# Ranked variants of a minibinder against a Wolbachia DNA glycosylase

The starting design was a helical minibinder of 71 residues with no reliably predicted placement on its target, formamidopyrimidine-DNA glycosylase from Wolbachia pipientis wMel. All structures and effects described here were computed, not measured.

Target sequence: PELPEVEVISNFLLDKIKNKQISNVIVNNWNLRAPITKNIDDMLKGKVIRNIKRRGKYTIWNTDGSVAVIIHLGMSGKLIYADHDQMRNKHDHVVFLFSDNTSIIFNDPRRFGLVIVLNKEQETDFFSDFGIEPLTDEFSGDYLQELLKNKKVNIKSALMDNKSIVGVGNIYASESLFRARISPLRSAKNLTYRECEKLAAEIKNTLSDAIAAGGSTLKDYAQPSGSAGYFQNNFYVYGKVQKPCKICNNIITLIRQNGRSTYFCNACQN

Starting binder sequence: DLSPEERRYFRAVKKWGRLIMAHQDILAGGLEELDEEGYDLDDEEAYDKLFSDPAIAALRREHMGDDADDD

Predicted complex (target, then binder):
């Protein structure tokens, strides 16, 4: 999941679990790749969820006890809302039970997710070196030009650096670069100011469109309601290897950049 | 205030969170390659293979810094 998917999840959770009291936290499997907070049940039992927000690819549940639940879905993690008791499924690692018998279930087959509880000081420290949120007014062509002016790496890798810009991963970097007509092979420092303006706008447009579509449904993403996102129906380049470009009919190019697949149109993107 | 154990735990969580955050896309690419090679991505062998990849090992070193080598 990238920024749009986590935003959709966080908004759904805010609607469903705001002001609910946590009765218990059940850990069926402690062995994620990052440690789960050891006293998670003791720290959360009795606490009321007051707000849910997103920072990058993290969903953050603020409670009335001066602690927050911080969850990263990794590559395969899902948060499932259950409005009654249900049977345990394989990979249901953490269950947040509420006093009204509803629950949120963290299911994560690959176990790259993160489930922790931080106080406010720890939360501030945890996020202290995170980059700008791209959907804020502060993220602009001016910001992007200043960010990129000394970066020799290719523009796609620069966009995906979460210390610079949070929440833009492989899908939305590729799609945004297509919409901006910028080749992912370009050195980041060589983008002109006009190109930075276009790219910043298209990143916002691409992410906003994806949020409105409920995110992209691929192998491992699902909304907590069980509903599918449909932004993948609007992809111009992502996953379109050997398919014609929707704009110019040239075949979409696949290359590898930093161990990830990069999809682009050689004719449309310079 | 945090106990010494709690401080070590928080540092470990930050290190893993940063590794996942910084390398999520490269890890996903490595998993795509293993899937294409026929590895079962529900099997722990796939992940042992993933973390043994020299490119992923080099990237962990780059993002964790030299101080990460001083176990």
């Amino acid at each position: 999941p990238e920024l749009p998917e986590v935003e959709v999840i966080s908004n759904f959770l805010l609607d469903k679990i705001k002001n609910k009291q946590i009765s218990n936290v059940i850990v069926n499997n402690w062995n994620l790749r990052a440690p789960i907070t050891k006293n998670i049940d003791d720290m959360l039992k009795g606490k009321v969820i007051r707000n849910i927000k997103r920072r990058g690819k993290y969903t953050i549940w603020n409670t009335d006890g001066s602690v927050a639940v911080i969850i990263h879905l990794g590559m395969s993690g899902k948060l499932i809302y259950a409005d009654h008791d249900q049977m345990r499924n394989k990979h249901d690692h953490v269950v947040f039970l509420f006093s009204d018998n509803t629950s949120i279930i963290f299911n994560d087959p690959r176990r790259f997710g993160l489930v922790i509880v931080l106080n406010k000081e720890q939360e501030t420290d945890f996020f202290s070196d995170f980059g700008i949120e791209p959907l804020t007014d502060e993220f602009s062509g001016d910001y992007l030009q200043e960010l990129l002016k000394n970066k020799k790496v290719n523009i796609k890798s620069a966009l995906m650096d979460n210390k610079s810009i949070v929440g833009v991963g492989n899908i939305y970097a590729s799609e945004s670069l297509f919409r901006a007509r910028i080749s992912p092979l370009r050195s980041a420092k060589n983008l002109t100011y006009r190109e930075c303006e276009k790219l910043a706008a298209e990143i916002k447009n691409t992410l906003s469109d994806a949020i409105a579509a409920g995110g992209s449904t691929l192998k491992d993403y699902a909304q907590p309601s069980g509903s599918a996102g449909y932004f993948q129906n609007n992809f111009y380049v992502y996953g379109k290897v050997q398919k014609p470009c929707k704009i110019c009919n040239n075949i979409i190019t696949l290359i590898r950049q930093n161990g990830r697949s990069t999809y682009f149109c050689n004719a449309c993107q310079n | 205030d945090l106990s010494p154990e709690e401080r070590r735990y928080f540092r470990a969580v930050k290190k893993w969170g940063r590794l996942i955050m910084a390398h999520q896309d490269i890890l996903a690419g490595g998993l795509e390659e293993l899937d294409e090679e026929g590895y079962d991505l529900d099997d722990e062998e796939a992940y042992d293979k993933l973390f043994s990849d020299p490119a992923i090992a080099a990237l962990r070193r780059e993002h964790m810094g030299d101080d990460a080598d001083d176990d």

## Helix 2 and the early turns of helix 1

The first mutant, with glutamine in place of Glu44 on binder helix 2, ranked about the same as the start and was set aside. With or without that charge, the binder's placement was too uncertain to read contacts from.

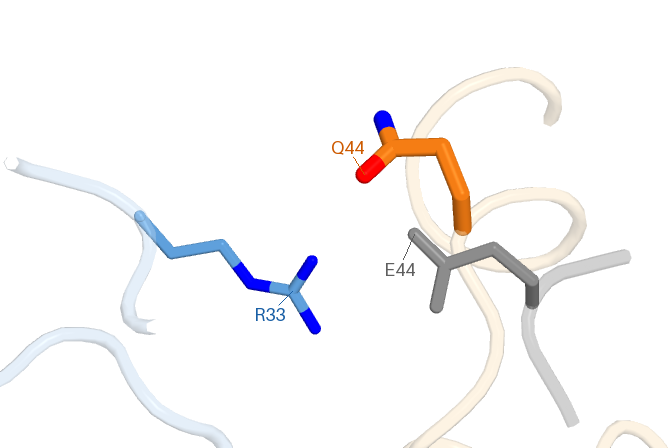
Glutamine in place of Glu44 near target Arg33, with the old binder overlaid on the new pose, the old side chain gray, the new one orange and the target blue. The close-ups each come from a single predicted structure, whose polar contacts are dashed; only those that persist from model to model count as bonds in the text.

Histidine in place of Tyr9, together with isoleucine in place of Lys14, was predicted to improve binding and gave the best design so far. The binder now took a defined position, with Ile14 against target Phe126 and His9 lacking a consistent partner. The hydrophobic contact may have helped seat helix 1, but neither mutation was tested alone.

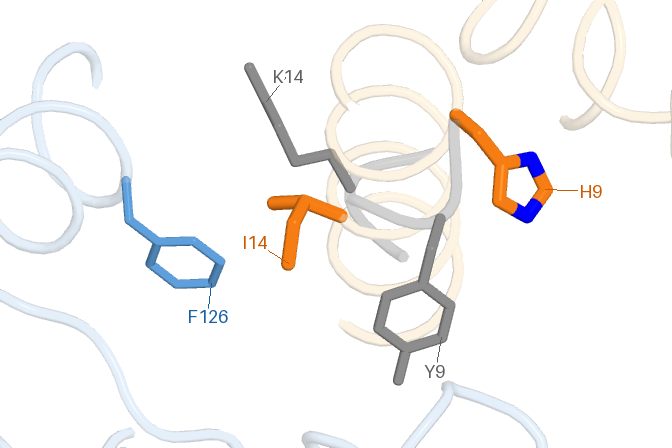
Histidine in place of Tyr9 and isoleucine in place of Lys14, with target Phe126 and the old binder overlaid on the new pose.

Isoleucine in place of Val13 and leucine in place of Tyr47 ranked far worse and were dropped. Val13 had rested on target Pro35, and Tyr47 on target Arg33, Arg110 and Phe112, whereas the mutant could not be placed reliably. Crowding at position 13 or loss of the aromatic ring could have been responsible.

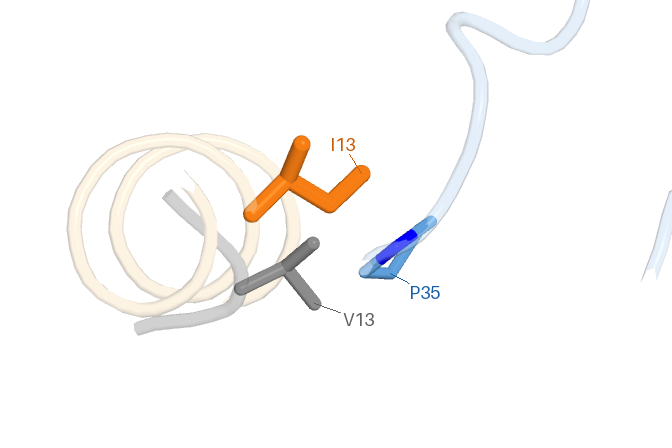
Isoleucine in place of Val13 near target Pro35, with the mutant overlaid on the earlier pose.

## Along helix 1

Glutamate in place of Gln24 left the ranking essentially unchanged and was not kept. Glutamine had touched target Gly74 and hydrogen-bonded to the backbone of Met75 and Phe112, while glutamate formed a salt bridge with target Lys57. One set of polar interactions appeared to offset the other.

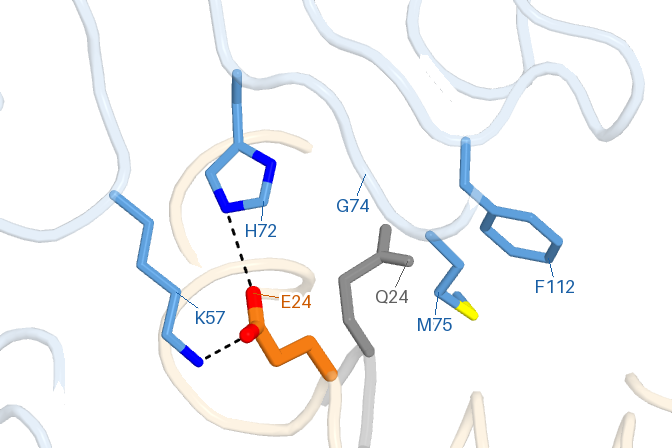
Glutamate in place of Gln24, among target Lys57, Gly74, Met75 and Phe112.

Isoleucine in place of Ala12 was computed to be about neutral, so alanine stayed. The larger side chain reached target Pro35, where alanine had made no lasting contact. Other contacts came and went along the helix, possibly cancelling any benefit.

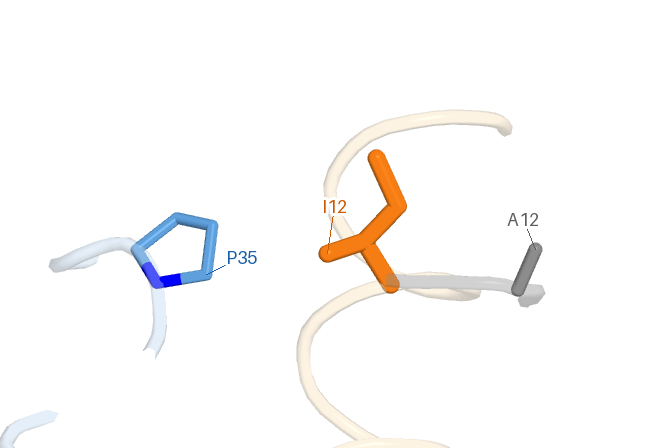
Isoleucine in place of Ala12, beside target Pro35.

With glutamate in place of Gly29, the design ranked better and became the best so far. Glycine had only grazed target Arg256, Gly259 and Arg260. Glutamate formed a salt bridge with Arg256 and hydrogen bonds to the backbone and side chain of target Ser261, suggesting that an acid suited this basic patch.

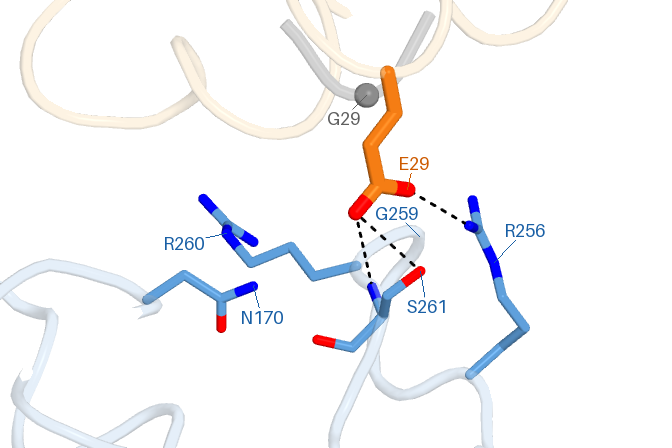
Glutamate in place of Gly29, with target Arg256, Gly259, Arg260 and Ser261.

## The ends of helix 1 and the following loop

Methionine in place of Ile14, paired with asparagine in place of Asp42, was predicted to impair binding severely and was discarded. Ile14 had contacted target Phe126, while Asp42 had made a salt bridge with target Lys90 and a hydrogen bond to His91. The mutant had no dependable pose. Losing the loop's charge was a plausible cause, though methionine may also have contributed.

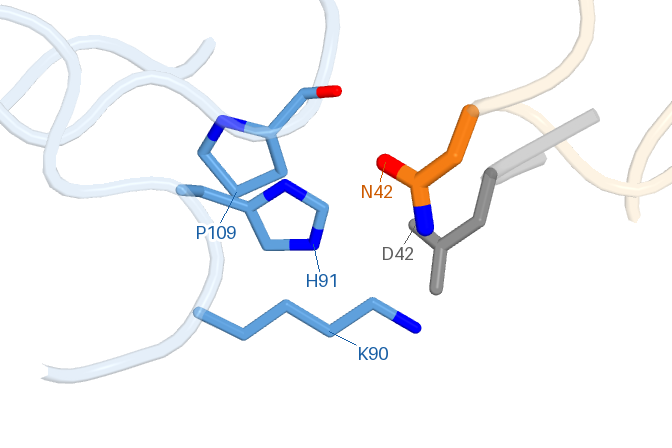
Asparagine in place of Asp42, near target Lys90, His91 and Pro109.

Tryptophan in place of His9 was computed to be favorable and was carried forward. In the best design so far, histidine had come to lie on target Pro35 and hydrogen-bond to its backbone. Tryptophan kept both interactions and also reached target Thr37, Ile116 and Leu118. Its larger ring probably helped by covering more nonpolar surface while retaining a hydrogen-bond donor.

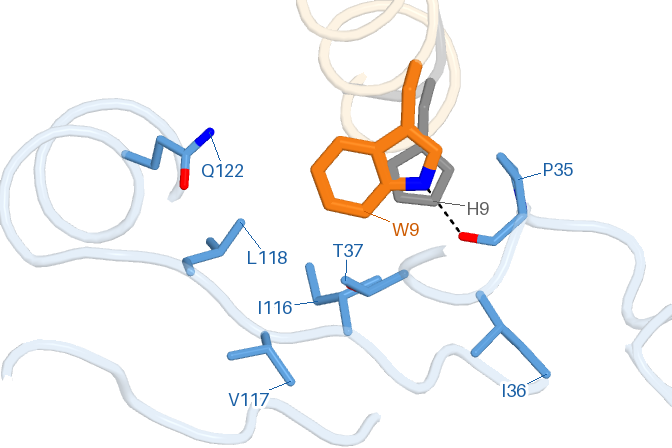
Tryptophan in place of His9, with target Pro35, Thr37, Ile116 and Leu118.

A mutant with isoleucine in place of Asp25 and tyrosine in place of Leu31 ranked far worse and was abandoned. Asp25 had formed a salt bridge with target Arg260, and Leu31 had lain against target Arg110. The placement became uncertain, leaving the lost charge pair and the bulkier ring as possible explanations.

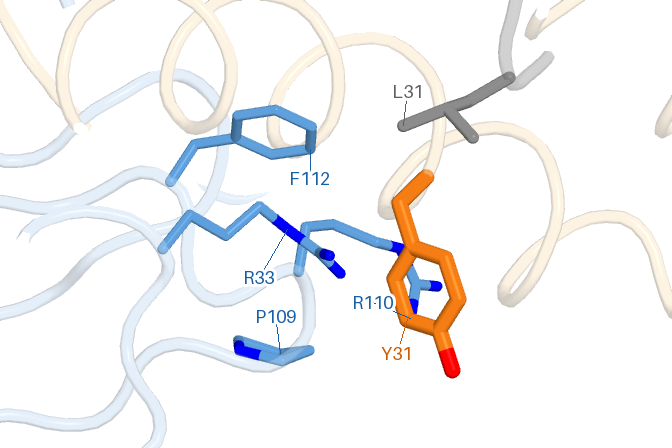
Tyrosine in place of Leu31, overlaid on the earlier pose near target Arg33, Pro109, Arg110 and Phe112.

## Helix 3

Leucine in place of Ala55 ranked better and joined the best design so far. Alanine had no regular partner, and leucine only brushed target Gly259. Elsewhere, binder Met21 gained contact with target Tyr58 and lost a backbone hydrogen bond to target Asn162. These small shifts did not clearly explain the gain.

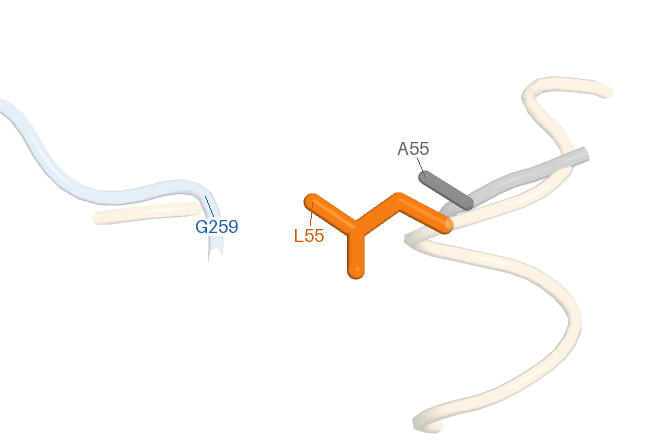
Leucine in place of Ala55, near target Gly259.

## Around target Phe112 and its basic neighbors

Isoleucine in place of Leu27 and glutamate in place of Asp42 were together computed to be unfavorable and were not retained. Position 27 still touched target Met75 and Phe112. Glu42 kept the hydrogen bond to target His91 but lost the salt bridges aspartate had made with Lys90 and Arg110. The longer acid may have fitted poorly, although its effect was not isolated.

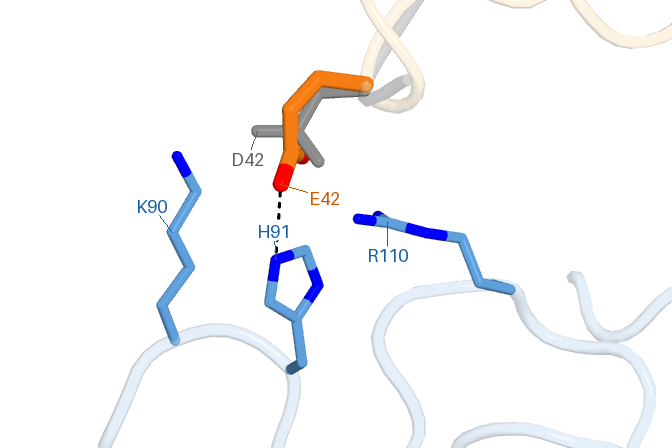
Glutamate in place of Asp42, with target Lys90, His91 and Arg110.

Alanine in place of Trp16 was predicted to impair binding greatly, so tryptophan stayed. Its ring had spanned target Arg33, Ala34 and Phe112, of which alanine reached only Ala34. Binder Asp42 also lost its salt bridge to target Arg110. This single mutation pointed to the broad indole ring as an anchor.

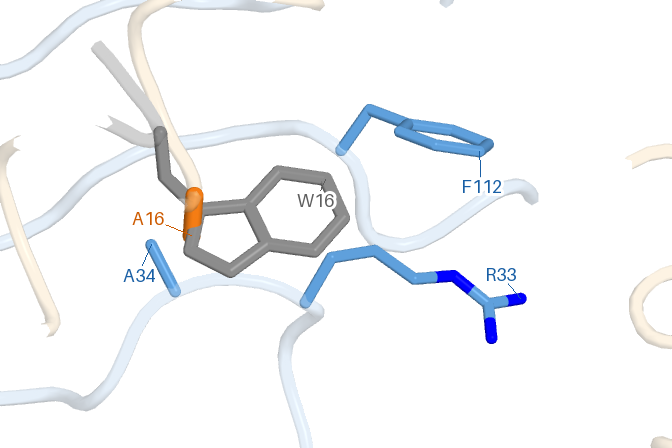
Alanine in place of Trp16, with target Arg33, Ala34 and Phe112.

Tryptophan in place of Glu44, combined with aspartate in place of Tyr47, ranked far worse and was rejected. Glu44 had formed salt bridges with target Arg33 and Arg111, and Tyr47 had leaned on target Arg33 and Phe112. No trustworthy pose remained. Both mutants lacking Tyr47 thus fared badly, but each carried a second mutation.

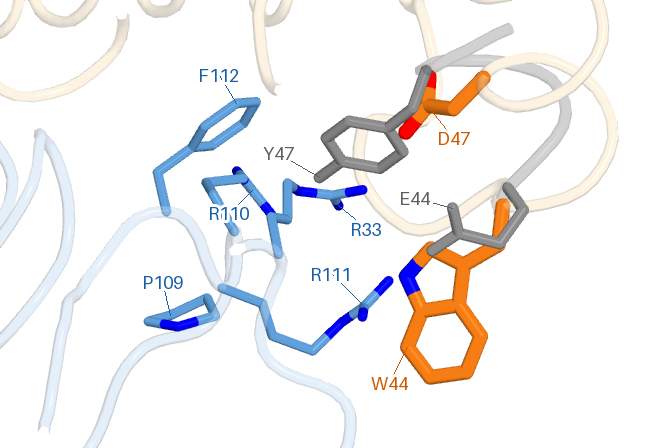
Tryptophan in place of Glu44 and aspartate in place of Tyr47, overlaid on the earlier pose near target Arg33, Arg111 and Phe112.

## The target-facing side of helix 1

Methionine in place of Gly17 ranked worse, and glycine was kept. The glycine backbone had hydrogen-bonded to target Tyr58, whereas methionine lay against target Tyr58, Phe126 and Phe130 without that bond. The added packing apparently did not make up for the close backbone approach that glycine allowed.

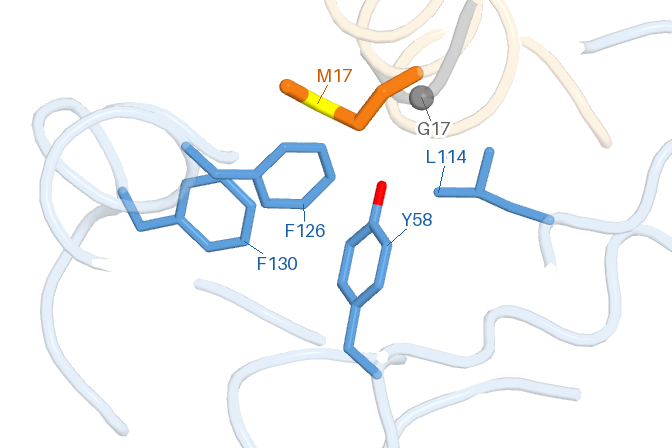
Methionine in place of Gly17, among target Tyr58, Leu114, Phe126 and Phe130.

Isoleucine in place of Trp9 and tyrosine in place of Phe10 made little difference to the ranking and were not adopted. Ile9 touched only target Pro35. Tyr10 stayed against target Leu118 and Gln122, lost Phe126, and added hydrogen bonds to Asp125 and the Gln122 backbone. Those bonds may have compensated for the smaller residue at position 9.

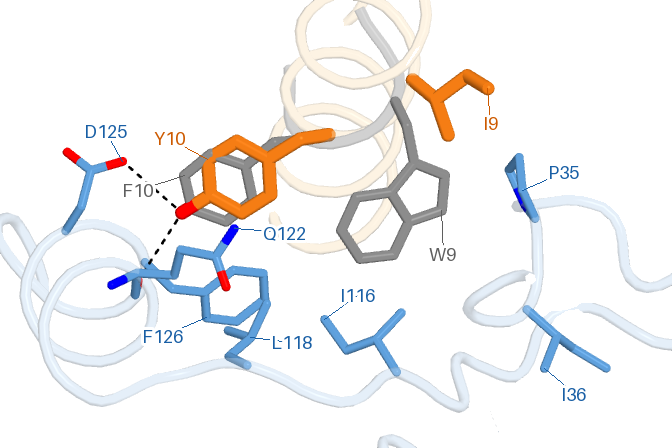
Isoleucine in place of Trp9 and tyrosine in place of Phe10, with target Pro35, Leu118, Gln122, Asp125 and Phe126.

Lysine in place of Ile14, along with glutamine in place of Ala22, was predicted to improve binding, and both were carried forward. Lys14, the starting residue, maintained contact with target Phe126 and added a salt bridge to Asp125, so isoleucine was not required there. Gln22 preserved a backbone hydrogen bond to target Arg260 and added bonds to Asn162 and the backbone of Met160 and Asn162. Either mutation, or both, could have supplied the gain.

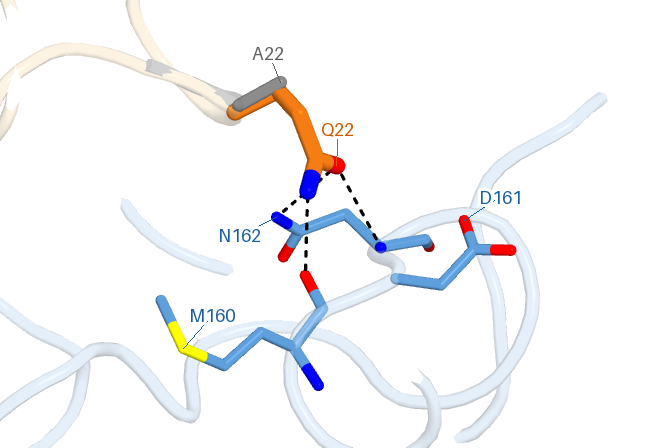
Glutamine in place of Ala22, with target Met160, Asp161 and Asn162.

Valine in place of Ile20 ranked level with the best design so far and was not taken up. Isoleucine had contacted target His72, Gly74 and Phe112, while the shorter valine reached only His72. The lost contacts seemed to matter little.

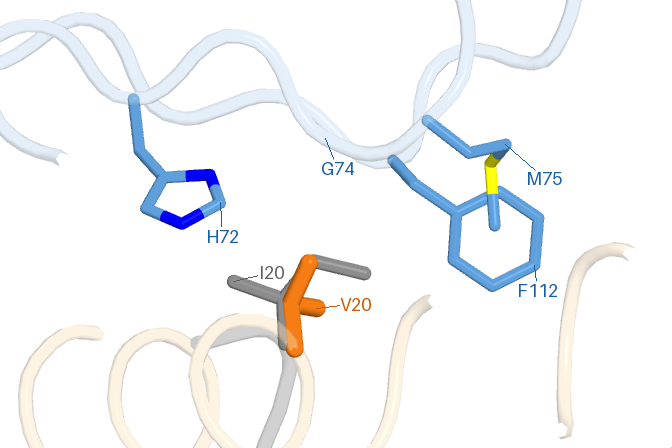
Valine in place of Ile20, with target His72, Gly74, Met75 and Phe112.

## The whole interface

The best design overall differed from the start by tryptophan in place of Tyr9, glutamine in place of Ala22, glutamate in place of Gly29 and leucine in place of Ala55. It ranked far better than the start, and its interface was predicted with confidence.

Final binder sequence: DLSPEERRWFRAVKKWGRLIMQHQDILAEGLEELDEEGYDLDDEEAYDKLFSDPLIAALRREHMGDDADDD

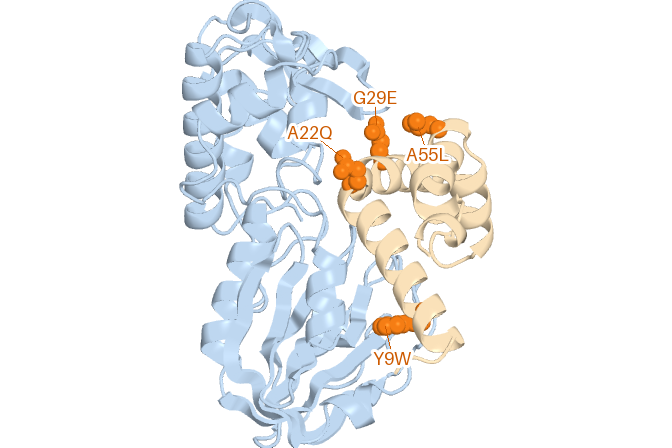
The final complex, with the target pale blue, the binder pale orange and the side chains that differ from the start as orange spheres.

The predictions favored a binder whose first helix carried most of the interface. The clearest preferences were tryptophan at position 16, against target Arg33 and Phe112, and glycine at 17, beside target Tyr58. Tryptophan outranked histidine at 9, although isoleucine was tolerated alongside Tyr10. Lysine at 14 and glutamine at 22 were favored as a pair, and leucine at 55 for unclear reasons.

Around that core, the predictions favored acids facing the target's basic residues, most directly glutamate at 29 opposite target Arg256. Double mutants gave less certain support for keeping binder Asp25, Asp42 and Glu44, along with the packing of Val13, Leu31 and Tyr47. The substitutions tried at 12, 20 and 24 mattered little. The computed results argued against stripping away the central aromatic rings, disturbing the charge pairs, or adding bulk where the binder's backbone already met the target.